Mutating a minibinder against a CdaR GGDEF-like domain

The binder covered an exposed strand of its target, a CdaR GGDEF-like domain-containing protein from Dictyobacter, along with the loop leading into that strand and the helices on either side.

Target sequence: MREQLVKLEDVNADLLELVRTSVEMSLASIEGDEDLIPVLNIKTTMIVLQADSLDEARQAVQNVLDSSSVEHGVLLYNDYATIEGGLRARALLAEAYERDKDMCLRFAQYYRPSKRAGFLNRAQPLERIGELIFMPACSNDCA

Starting binder sequence: QKPPVRFLIKPMGSKISDPGVNIDYTPSIKYIDIDNDKEELTLEVTIDGKTTNYDLNDPKSAQ

Predicted complex (target, then binder):
Amino acid sequence: MREQLVKLEDVNADLLELVRTSVEMSLASIEGDEDLIPVLNIKTTMIVLQADSLDEARQAVQNVLDSSSVEHGVLLYNDYATIEGGLRARALLAEAYERDKDMCLRFAQYYRPSKRAGFLNRAQPLERIGELIFMPACSNDCA
Amino acid sequence: QKPPVRFLIKPMGSKISDPGVNIDYTPSIKYIDIDNDKEELTLEVTIDGKTTNYDLNDPKSAQ
């Protein structure tokens, strides 16, 4: 079991920077409470992965890294999140891949979706909740 | 019959609604290091043995 073997300080610095940049850019592009079609960021390229399932998108990540001889990729998608107090929240999930490794590293940024101005409400921008979370217990989840 | 994975390729930081290169097969992307004070988003994409080059910083090249 390798769940606790990878620490944030041991993550490749270029890969970590790609994760941080990718999260920032994805959060800036999300409108309202929309679902994000999974995207793969490699180097300076964004690839929208139109697949029937997340498992197919994950397989496409590995295929692209192999076919393009690219060392690092970050897969991003969002999901609903349960937080205490019943507050409405979402999570932006980032899976960080290295070409010659069969597992990924997972990160999450919780956020509150933006809201447009309504009859009695001011517009509310997207709000991050806490800091980027590194989730080291994901090696089996990525496989 | 499940549909194939479709790939829409664009510069990082693009909006989902921005145009890009649509590909129905796994792309083979090669980054070309162009003489330098420029961005390096010229992509070499190969599909069925045919190779094309795109400059993703030029919106017209994405058509």

The binder's first strand paired with the target's through backbone hydrogen bonds to target Met46, Val48 and Gln50. All structures and changes in binding were computed, and none was measured. Each candidate was made from the best design so far, called the parent sequence, and compared with it.

1. The binder mutations were arginine 6 to isoleucine and leucine 8 to isoleucine, both in the first strand. Arg6 had rested on target Gln50, and Leu8 on target Val48. The modelled interface was about as good as before, and the parent sequence stood. Both backbone hydrogen bonds survived, while Ile8 left the Val48 packing site and took over the Gln50 contact from position 6.

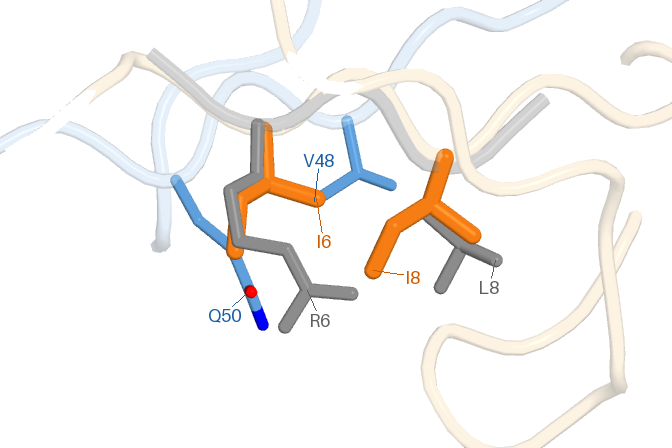
Arginine 6 to isoleucine and leucine 8 to isoleucine beside target Val48 and Gln50, with old side chains gray, new ones orange and target residues blue. In every panel, a dashed line is a polar contact in that particular model; the discussion ignores those that don't recur across predictions.

2. This candidate combined lysine 10 to proline with proline 27 to serine. Lys10 had packed and paired its backbone with target Met46, while Pro27, in a loop, had touched target Val64 and hydrogen-bonded to Ser67. A large predicted loss ruled the pair out. The binder could not be placed reliably, so its contacts were unknown. Proline lacks an amide hydrogen and may have broken the strand pairing, though neither mutation was tested alone.

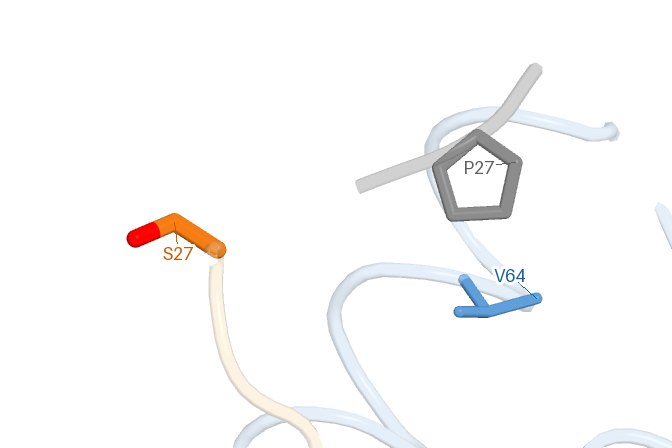
Proline 27 to serine near target Val64, with the candidate laid onto the parent's pose.

3. Phenylalanine 7 to leucine came with asparagine 36 to leucine. Phe7 had lain among target Ile47, Leu49, Ala60 and Val64, whereas Asn36, in the third strand, had no lasting contact. The modelled interface improved, and this became the parent sequence. The pose shifted: Leu7 touched only Ile47, Leu36 met target Thr45, and binder Tyr25 engaged target Ala60 and Asn63 as binder Thr26 and Pro27 lost their packing on that helix. A smaller residue at 7, a new nonpolar contact at 36, or both may have reseated the binder.

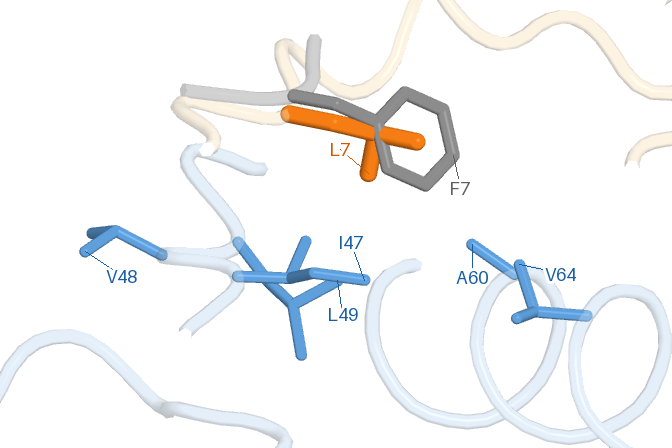
Phenylalanine 7 to leucine with target Ile47, Leu49, Ala60 and Val64.

4. Leucine 8 to isoleucine was paired with aspartate 33 to glutamate. Leu8 had by now only its backbone bond to target Val48, and Asp33, in the third strand, touched target Ser68. The candidate was superior by the score, so both mutations were kept. Ile8 added packing against target Val48 and Gln50, while Glu33 stayed on Ser68. Branched isoleucine suits strands and was the likelier contributor, although it had brought no net gain in candidate 1, with another partner mutation and the earlier pose.

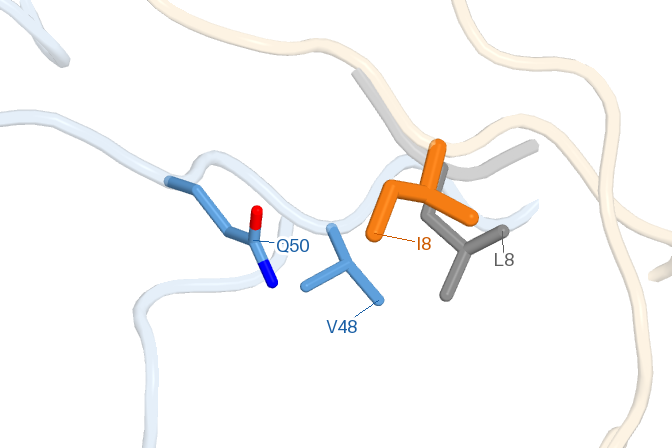
Leucine 8 to isoleucine beside target Val48 and Gln50.

5. Next came lysine 2 to arginine and leucine 36 to phenylalanine. Lys2, near the binder's amino terminus, had formed a salt bridge with target Glu56, and Leu36 had leaned on target Thr45. The modelled interface deteriorated, and the pair was dropped. Arg2 kept the bridge, but Phe36 lay on target Thr44 instead, and binder Ile29 lost its hydrogen bond to target Asn63. The ring may have fitted poorly beside Thr45.

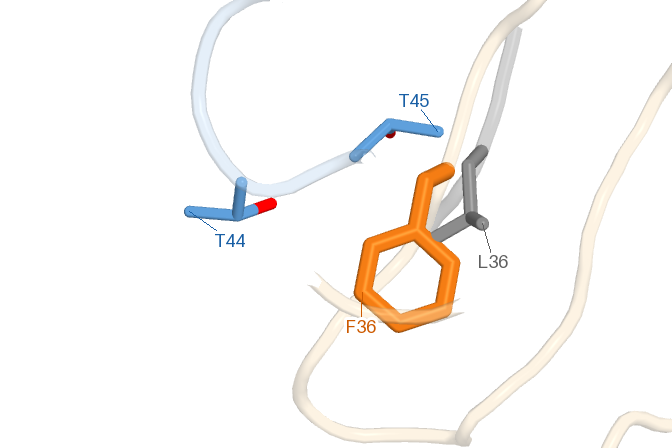
Leucine 36 to phenylalanine near target Thr44 and Thr45.

6. The third strand received isoleucine 32 to leucine and leucine 36 to proline. Ile32 had packed against target Asn63 and Val64, with a backbone bond to Ser67, and Leu36 had touched target Thr45. Far inferior by the score, the candidate was discarded. Leu32 held no stable contact, Pro36 moved to target Thr44, and binder Ile29 and Tyr31 lost helix contacts too. Proline and the loss of a beta-branched residue could each have distorted this strand.

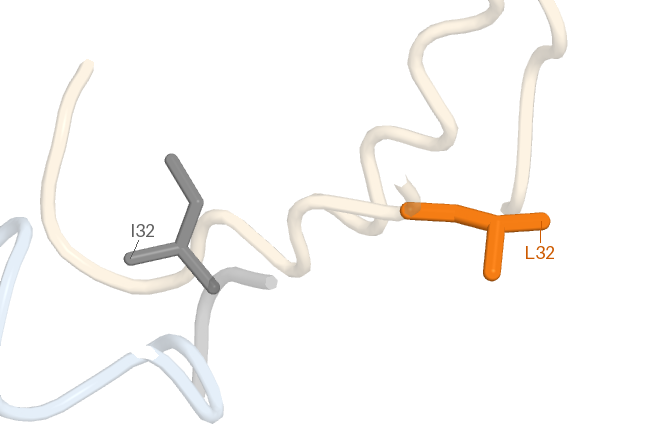
Isoleucine 32 to leucine, with the parent binder laid onto the new pose and no target residue near enough to draw.

7. Lysine 2 to arginine returned alongside leucine 7 to methionine. The old residues had contacted target Glu56 and Ile47, respectively. Predicted binding hardly changed, and the parent sequence remained. Met7 reached target Leu49 as well as Ile47, but Arg2 made no salt bridge and binder Ile8 lost its packing on target Val48. These changes may have offset one another.

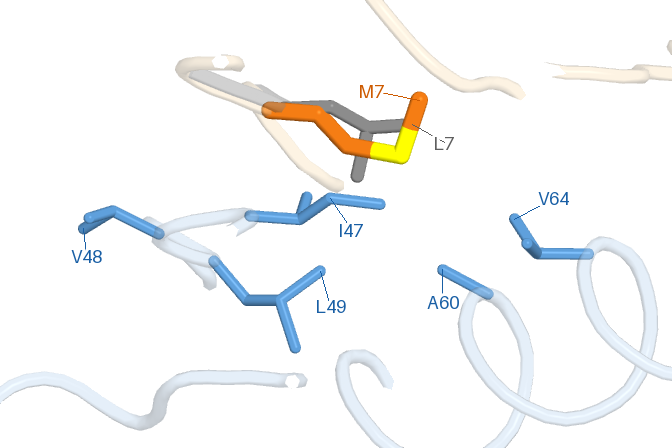
Leucine 7 to methionine with target Ile47, Leu49, Ala60 and Val64.

8. The mutations were arginine 6 to phenylalanine and lysine 30 to arginine. Arg6 had a backbone bond to target Gln50, and Lys30, in a loop, only grazed target Asn63 and Ser67. The result was a predicted loss, and neither was kept. Phe6 preserved the bond without adding packing, and Arg30 just brushed Ser67. Binder Tyr25 and Ile29 lost hydrogen bonds to Asn63, a possible cause that the mutated residues' own contacts did not explain.

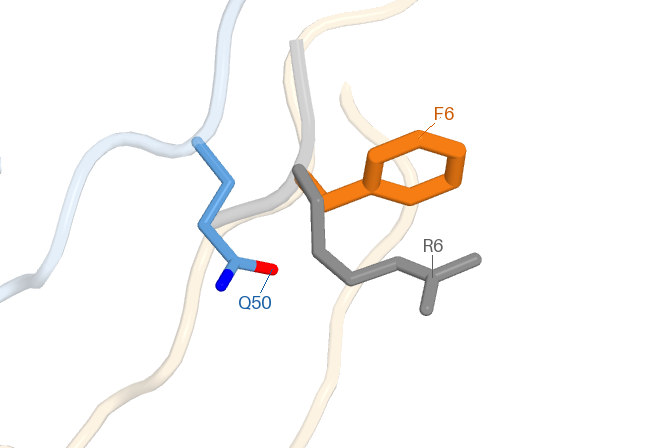
Arginine 6 to phenylalanine beside target Gln50.

9. Methionine 12 to leucine was combined with alanine 62 to valine, both in loops. Met12 had nestled among target Leu18, Met25, Asn41, Thr44 and Thr45, while Ala62 had no regular target partner. A predicted gain made this the parent sequence. Leu12 gave up Leu18 but kept the rest, including a backbone bond to Thr44, and Val62 stayed unengaged. Binder Leu7 gained target Leu49, and binder Ile16 gained target Ser29. The shorter leucine may have let its neighbours settle closer, though Val62 could have acted indirectly.

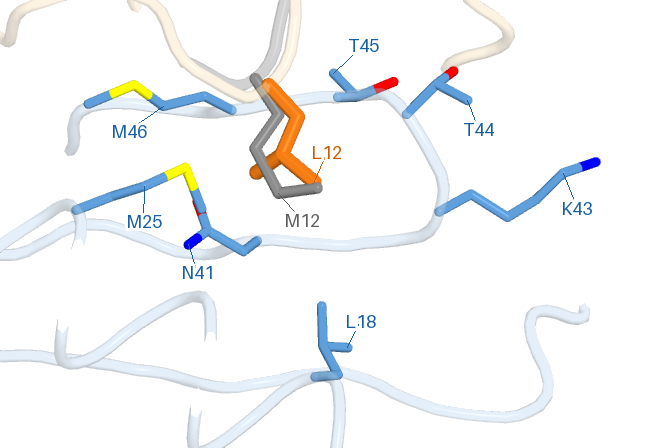
Methionine 12 to leucine among target Leu18, Met25, Asn41, Thr44 and Thr45.

10. This candidate carried valine 5 to leucine and tyrosine 31 to lysine. Val5, in the first strand, had touched target Leu49, Ala51 and Glu56, and the loop residue Tyr31 had rested on target Ser67. The two designs were about level by the score, so the parent sequence stayed. Leu5 traded Glu56 for target Gln50, and Lys31 only skimmed the helix, suggesting that the ring at 31 was dispensable.

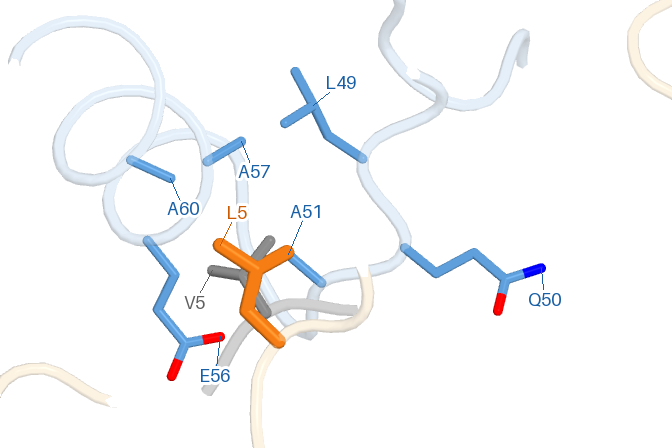
Valine 5 to leucine near target Leu49, Gln50, Ala51 and Glu56.

11. Proline 4 to phenylalanine accompanied tyrosine 25 to glutamate. Pro4, in a loop, had lightly brushed target Gln50 to Asp52 and Glu56. Tyr25, in the second strand, had packed against target Ala60 and Asn63, hydrogen-bonding to the latter. The modelled interface deteriorated, and both were set aside. Phe4 reached target Glu56 and Gln59, and Glu25 kept tyrosine's contacts. Apart from binder Leu7 leaving target Leu49, the contacts offered little explanation.

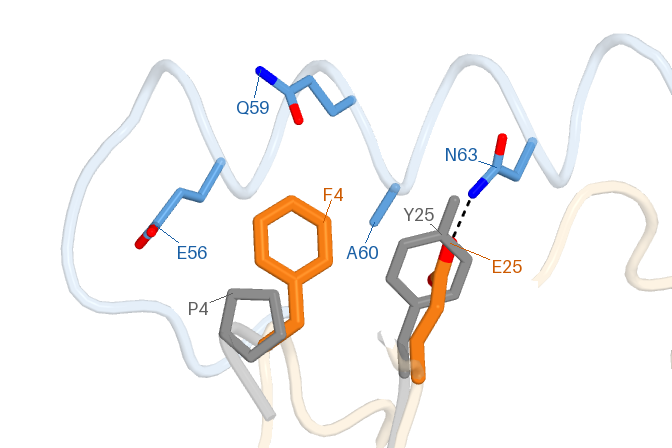
Proline 4 to phenylalanine and tyrosine 25 to glutamate along target Glu56, Gln59, Ala60 and Asn63.

12. Isoleucine 8 to leucine was tried with tyrosine 25 to leucine. Ile8 had spanned target Val48 and Gln50, and Tyr25 target Ala60 and Asn63. This candidate proved inferior by the score and was not kept. Leu8 lost Gln50, Leu25 lost Asn63, and binder Ile16 drew away from target Ser29 and Val39. Either mutation could have contributed, the first by covering less of the strand and the second by removing a hydrogen-bonding group.

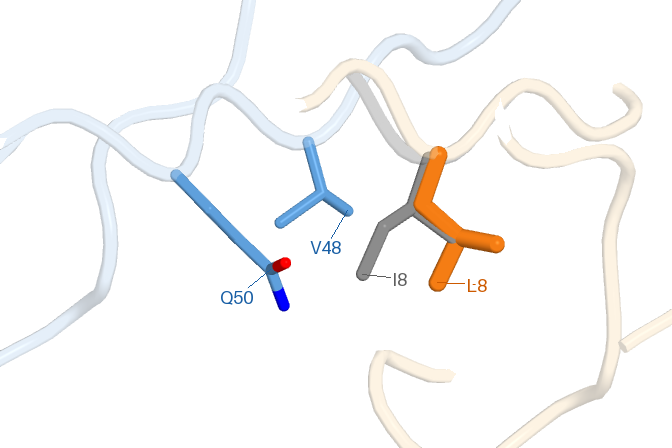
Isoleucine 8 to leucine beside target Val48 and Gln50.

13. Here lysine 10 to tyrosine joined tyrosine 25 to serine. Lys10 had lain against target Met46, and Tyr25 against target Ala60 and Asn63. The modelled interface deteriorated sharply, leaving the parent sequence in place. Tyr10 kept lysine's contacts and added target Val48, but Ser25 had no persistent contact, and binder Leu7 and Ile16 lost some packing. Serine was probably too short to reach the helix, although Tyr10 may also have carried a cost.

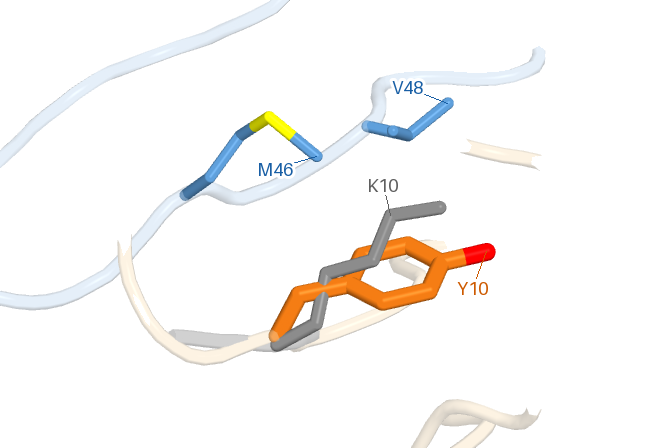
Lysine 10 to tyrosine beside target Met46 and Val48.

14. The candidate joined proline 4 to asparagine with valine 5 to leucine. Pro4 had made only glancing contacts, while Val5 had met target Leu49, Ala51 and Glu56. There was no clear predicted gain or loss, and neither was adopted. Asn4 stayed peripheral, and Leu5 again exchanged Glu56 for target Gln50, so either aliphatic residue appeared to serve at position 5.

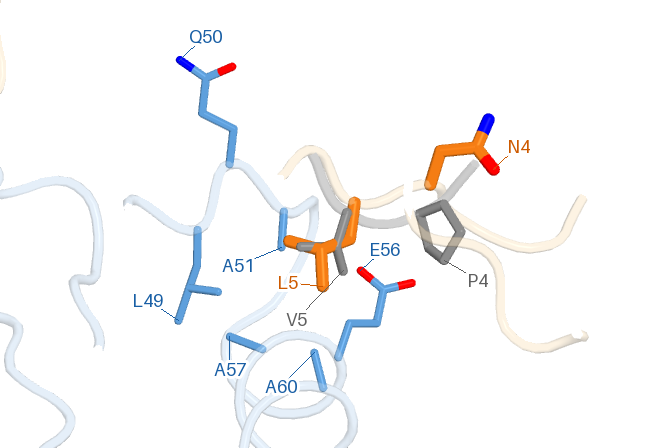
Proline 4 to asparagine and valine 5 to leucine near target Leu49, Gln50, Ala51 and Glu56.

15. The first strand took valine 5 to glutamine and leucine 7 to tyrosine. Val5 had touched target Leu49, Ala51 and Glu56, and Leu7 target Ile47 and Leu49. The predicted loss was large, and the pair was rejected. Gln5 scarcely reached the target. Tyr7 added target Ala60 and Val64, much like the original phenylalanine, but binder Ile9 lost Ile47 and binder Ile16 lost some packing. Polar groups probably suited this nonpolar patch poorly, and the ring may have displaced the strand.

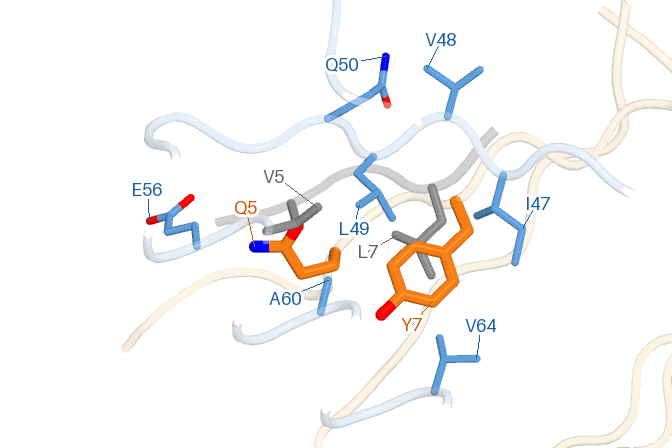
Valine 5 to glutamine and leucine 7 to tyrosine with target Ile47, Leu49, Glu56, Ala60 and Val64.

16. Leucine 12 to glutamine was paired with tyrosine 25 to valine. Leu12 had sat among target Met25, Asn41, Thr44 and Thr45, and Tyr25 on target Ala60 and Asn63. The candidate was inferior by the score, and the parent sequence was retained. Gln12 kept its backbone bond but lost Asn41 and Thr45, while Val25 merely grazed Asn63. A polar amide in the pocket and a shorter reach to the helix were both plausible causes.

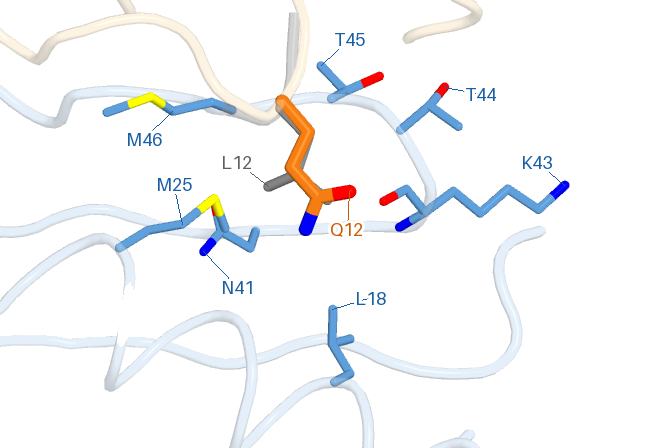
Leucine 12 to glutamine among target Leu18, Met25, Asn41, Thr44 and Thr45.

The best design was candidate 9, which was far superior to the start by the score and had a confidently modelled interface. Its mutations had introduced Leu7, Ile8, Leu12, Glu33, Leu36 and Val62.

Final binder sequence: QKPPVRLIIKPLGSKISDPGVNIDYTPSIKYIEIDLDKEELTLEVTIDGKTTNYDLNDPKSVQ

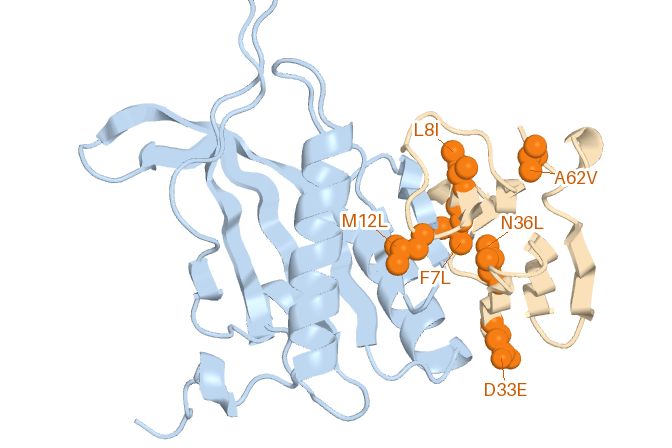
The whole final complex, with the target pale blue, the binder pale orange and side chains that differ from the start as orange spheres.

The predictions favored a binder whose positions 6, 8, 10 and 12 made backbone hydrogen bonds to target Gln50, Val48, Met46 and Thr44, supported by medium-sized aliphatic side chains. These were valine or leucine at 5 against target Leu49 and Ala51, leucine or methionine at 7 against target Ile47 and Leu49, isoleucine at 8 across target Val48 and Gln50, and leucine at 12 in the pocket by target Met25. Binder Ile9 and Ile16 extended this packing but were never varied.

Along the target helix, the favored design placed tyrosine at 25 against target Ala60 and Asn63, and isoleucines at 32 and 34 against target Val64, while leucine at 36 covered target Thr45 on the strand. Every candidate that replaced Tyr25 showed a predicted loss. The predictions also disfavored candidates with proline in a contacting strand, glutamine at 5 or 12, or an aromatic ring at 7 or 36. Because mutations always came in pairs, these preferences for single positions remained inferences.